Variants of an antibody Fv against a trypanosomatid rhodanese domain

This site on a rhodanese domain-containing protein from Trypanosomatidae posed a problem of mixed chemistry. Leucine, isoleucine and proline lay among charged and polar side chains, so a binder had to cover greasy surface without stranding groups that need water or a hydrogen-bond partner. All structures here were computed, and every effect on binding was judged from the modelled interface rather than measured.

Target sequence: MANYSYMSPDELVELLDRPGSFTKVAVVDCRDSDRDCGIIVNSISVPTISSTAEVYEELAKTLFGEKKEIAVFHCAQSLIRGPKGANRFALAQKKLGYSLPVVYLLCGGWEAFYSMYGDVRPDLMYV

Starting Fv: VH: QITLKESGPTLVKPTQTLTLTCTFSGFSLSTSHIDASWIRQPPGKALEWLALILWYDKKFNNPSLKSRLTVTKDTSKNQVVLTMTNMDPVDTATYYCARARPTIALDYWGQGTLVTVSS VL: DIQMTQSPSSLSTSVGDRVTITCRASQGDLILIAWYQQKPGKAPKLLIYEDSFLQSGVASRFSGSGSGTDFTFTISSLQPEDVATYFCQQSDSSTITFGQGTKLEIK

Numbering runs sequentially along each chain. Antibody residues carry VH or VL, and the rest belong to the target. Each candidate was made from the template, meaning the best design so far, initially the starting Fv.

The first candidate, VH Y56I with VL Y49M/F53L, was predicted to impair binding severely. In the template, VH Tyr56 lay against Gly108, Glu111 and Ala112 and hydrogen-bonded to Glu111. VL Tyr49 bonded to the Ala2 backbone, while VL Phe53 covered Met1, Ala2 and Asn87. Losing three rings and two hydroxyls plausibly weakened both patches, but the variant could not be placed reliably on the target.

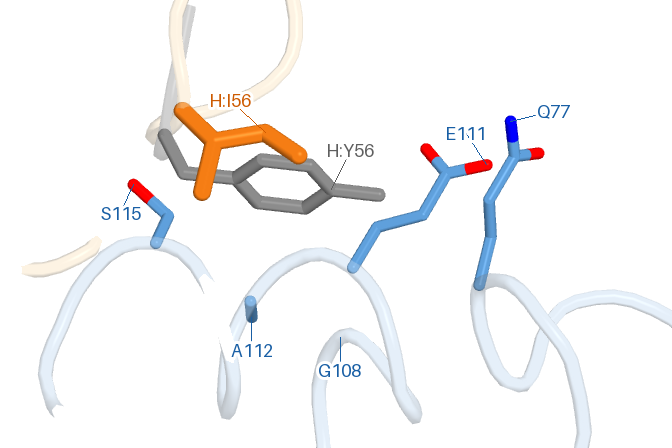
VH Y56I near Gly108, Glu111 and Ala112, with the old side chain gray, the new one orange and target residues blue. Each close-up shows one of several predicted models, with close polar atoms joined by dashes; the text goes by what most predictions agree on, which may be fewer bonds.

Combining VH Y56N/R101F with VL D29T was also predicted to impair binding heavily. It replaced the tyrosine bonded to Glu111, the arginine bonded to Tyr6 and an aspartate that grazed Lys84. The modelled arrangement was again uncertain, and the loss could not be assigned to one edit.

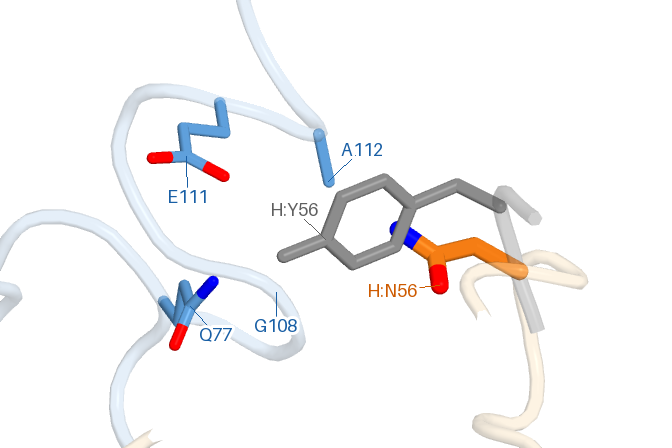
VH Y56N with Gln77, Gly108, Glu111 and Ala112.

VL L32F was predicted to improve binding and became the template. Like the leucine, VL Phe32 rested on Ile80, Pro83 and Lys84, while nearby VL Leu30 exchanged its packing on Lys84 for Ile80. A broad ring probably covered the proline and the hydrocarbon stem of the lysine more fully.

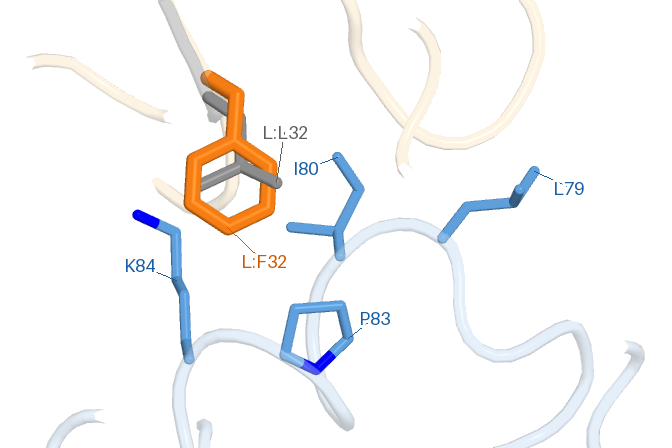
VL L32F beside Ile80, Pro83 and Lys84.

At the same position, VL F32I was predicted to impair binding. Isoleucine kept Ile80 and Pro83 but lost Lys84, and VL Leu30 came off Ile80. A new salt bridge from VL Asp51 to Lys84 apparently did not compensate. Phenylalanine stayed, and its advantage over both aliphatic residues suggested that size and shape mattered beyond hydrophobicity.

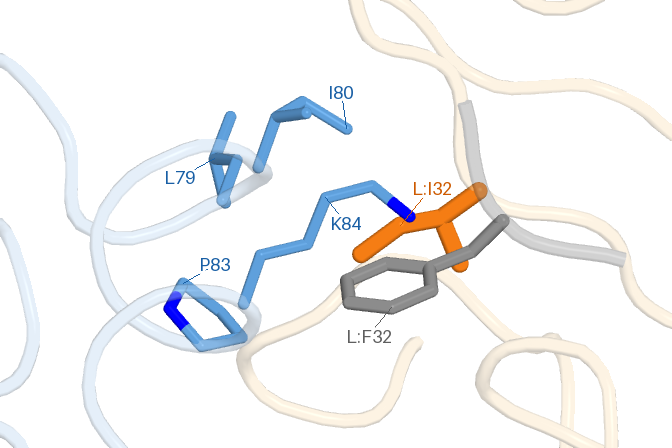
VL F32I beside Ile80, Pro83 and Lys84.

With VH D35H, binding was predicted to improve, and the edit was carried forward. The aspartate had made no consistent target contact, and the histidine only brushed Leu79, but VH His33 now settled against Ser8 and Cys107. The benefit may have been indirect, through repositioning CDR-H1 or removing a charge near a hydrophobic surface.

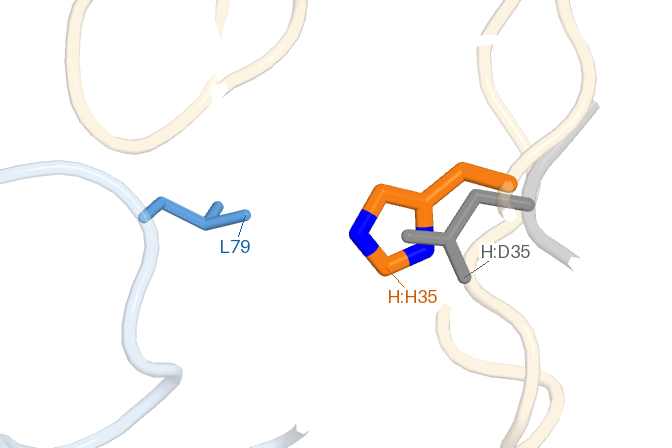
VH D35H and the target's Leu79.

VH F60M left predicted binding essentially unchanged and was not retained. The phenylalanine had skimmed Gln77, and methionine skimmed both Gln77 and Leu79. Neither packed firmly, as would fit a position on the rim of the interface.

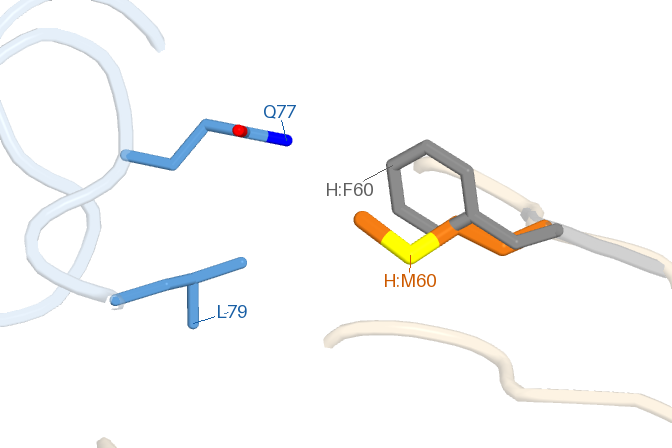
VH F60M near Gln77 and Leu79.

The candidate carrying VH Y56K and VL E50V/L54V was predicted to impair binding greatly. VL Glu50 had hydrogen-bonded to Tyr4 and Asn87, which a valine side chain cannot do, whereas VL Leu54 had scarcely reached Met1. VH Lys56 could in principle have paired with Glu111, but it lacked the tyrosine's flat packing face. No dependable pose emerged to show what the new residues did.

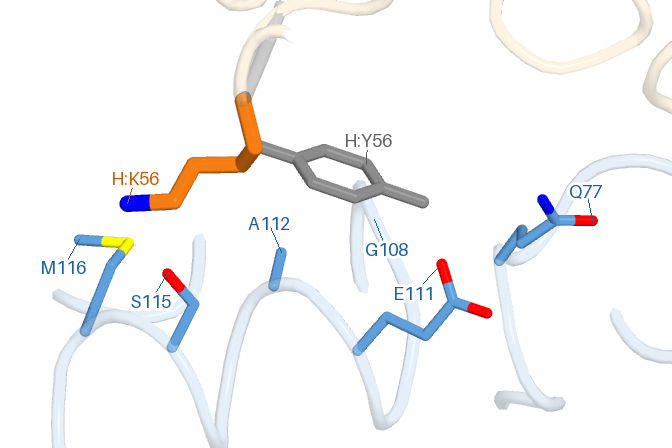
VH Y56K, laid onto the template's pose, near Gly108, Glu111 and Ala112.

VH R101W made no appreciable difference to predicted binding, so the template stood. The arginine by now touched Tyr6 only lightly. Tryptophan packed against it, and VH His35 drew closer to Leu79. The contacts did not explain why this extra packing brought no gain.

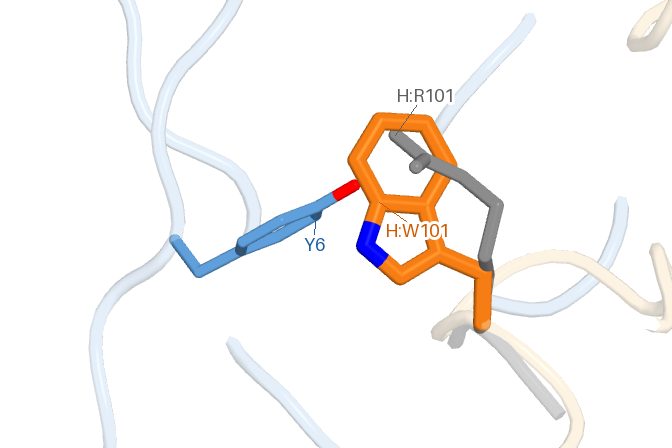
VH R101W next to Tyr6.

Predicted binding also held level with VH W55F/F60R/R101G, which was set aside. VH Phe55 kept the tryptophan's contacts with Pro9, Cys107, Gly108 and Ala112 but lost Met116, and VH Gly101 gave up the light touch on Tyr6. Meanwhile, Gln77 gained a hydrogen bond from VH Arg60 and a backbone hydrogen bond with VL Ser93. These changes may have cancelled, or each may have been small.

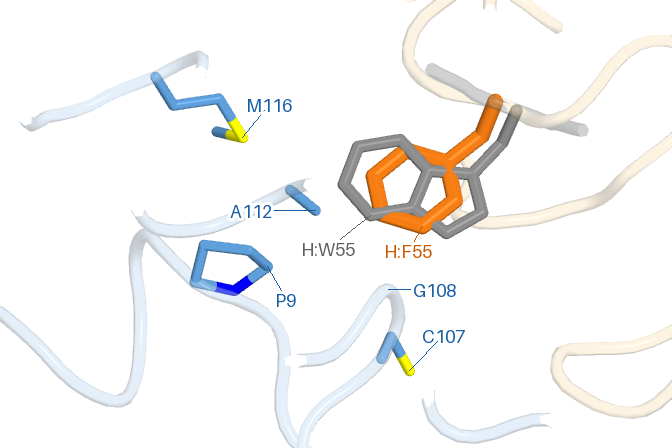
VH W55F among Pro9, Cys107, Gly108, Ala112 and Met116.

On its own, VH W55M was predicted neither to improve nor to impair binding, and the tryptophan remained. Methionine held Pro9 and Cys107 while releasing Gly108, Ala112 and Met116, and the bond between VL Ser93 and Gln77 appeared again. The full spread of the indole therefore seemed dispensable.

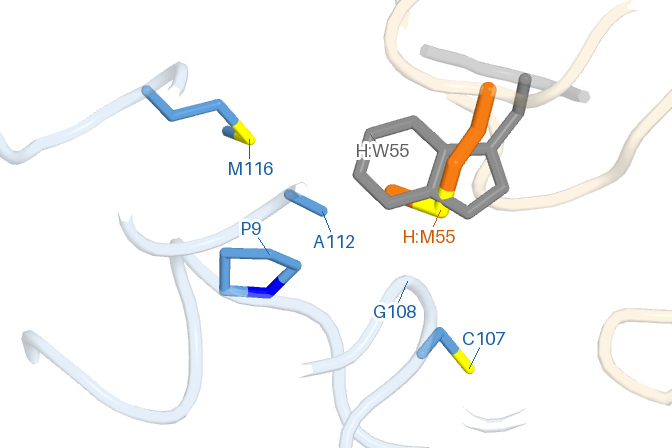
VH W55M with Pro9, Cys107, Gly108, Ala112 and Met116.

In CDR-H3, VH T103F was predicted to impair binding and was dropped. Threonine had sat against Pro83, whereas phenylalanine lay against Tyr6 instead. The ring was probably too bulky for the space beside the proline.

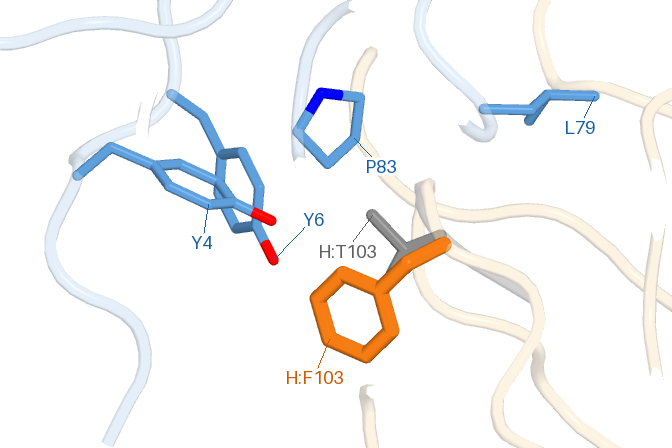
VH T103F amid Tyr4, Tyr6, Leu79 and Pro83.

VH H33F/K58L together with VL D92M was predicted to impair binding sharply. VH Phe33 added Tyr6 to the histidine's contacts with Ser8 and Cys107, VL Leu30 regained Lys84, and VL Met92 lost only a glancing contact with Ile80. However, VH Leu58 could not replace the lysine's salt bridge to Glu111, and VH Tyr56 lost its hydrogen bond there too. Depriving that carboxylate of both partners was the likeliest cause, although the lysine edit was never tested alone.

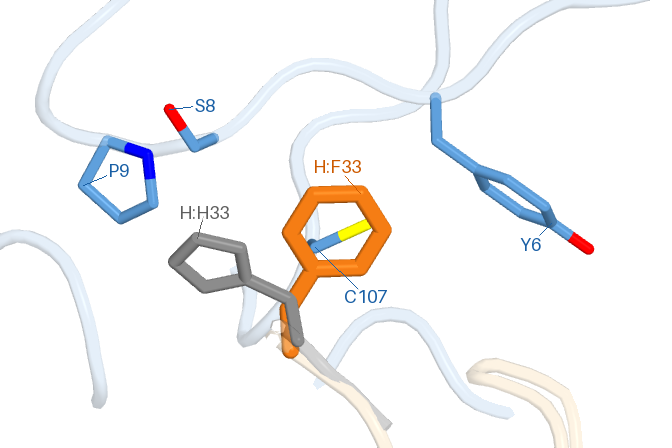
VH H33F near Tyr6, Ser8, Pro9 and Cys107.

The combination VH W55F/T103G/I104L was predicted to improve binding and became the template. VH Phe55 again kept the tryptophan's contacts apart from Met116. VH Gly103 gave up packing on Pro83 and formed a main-chain hydrogen bond with the backbone of Leu79. VH Leu104 lay against Leu79 as the isoleucine had, and VH Pro102 gained contact with Leu105. Glycine may have let the loop approach more closely, but the gain belonged to the three edits together.

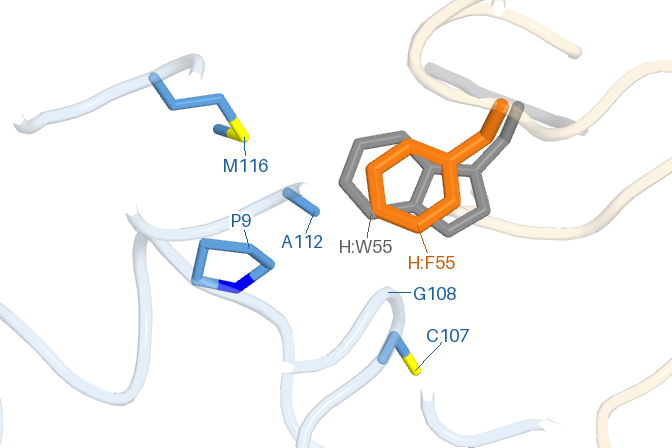
VH W55F shown with Pro9, Cys107, Gly108, Ala112 and Met116.

For VH Y56L/L104R with VL F53L, the prediction was severely impaired binding. VH Leu56 touched Ala112 and Met116 but left Gly108 and Glu111, and VH Lys58 stopped packing against Glu111. VH Arg104 brought a charge to the hydrophobic Leu79 and hardly engaged it. VL Leu53 only brushed the target's N-terminal residues and Asn87, while VL Glu50 lost its packing on Tyr4. Several patches loosened at once, so no single edit could be blamed.

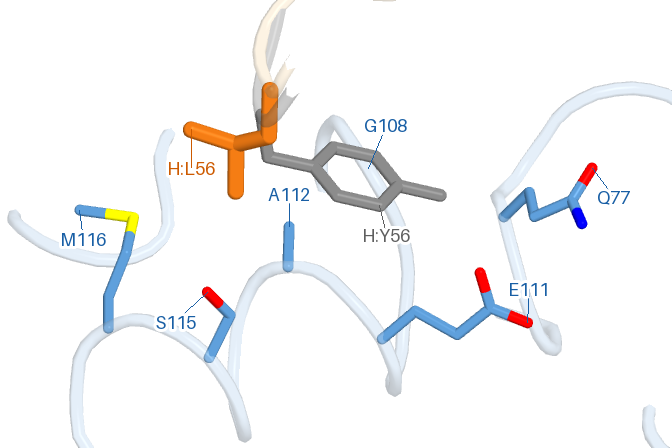
VH Y56L near Gly108, Glu111, Ala112 and Met116.

The best design overall carried VH D35H/W55F/T103G/I104L and VL L32F. Its interface was modelled with confidence, and it was predicted to bind far better than the starting Fv.

Final Fv: VH: QITLKESGPTLVKPTQTLTLTCTFSGFSLSTSHIHASWIRQPPGKALEWLALILFYDKKFNNPSLKSRLTVTKDTSKNQVVLTMTNMDPVDTATYYCARARPGLALDYWGQGTLVTVSS VL: DIQMTQSPSSLSTSVGDRVTITCRASQGDLIFIAWYQQKPGKAPKLLIYEDSFLQSGVASRFSGSGSGTDFTFTISSLQPEDVATYFCQQSDSSTITFGQGTKLEIK

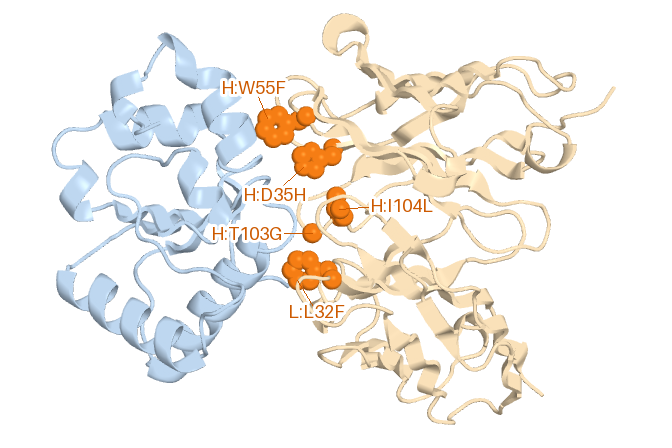
The whole final complex, with the target pale blue, the binder pale orange and side chains that differ from the start as orange spheres.

For this target, the predictions favored an aromatic ring at VL position 32 over Ile80, Pro83 and Lys84, and histidine rather than aspartate at VH position 35. Against Leu79 they favored the small VH Gly103 beside the aliphatic VH Leu104, tested together with VH Phe55. They also supported keeping VH Tyr56 and VH Lys58 on Glu111, VL Glu50 on Tyr4 and Asn87, and VL Tyr49 and VL Phe53 at the target's N-terminus, though that evidence came from combined edits. VH positions 55, 60 and 101 tolerated varied side chains. The changes to avoid, on these predictions, were bulk at VH position 103, a smaller aliphatic residue at VL position 32 and, less certainly, a charge at VH position 104 or any edit that stripped Glu111 of its partners.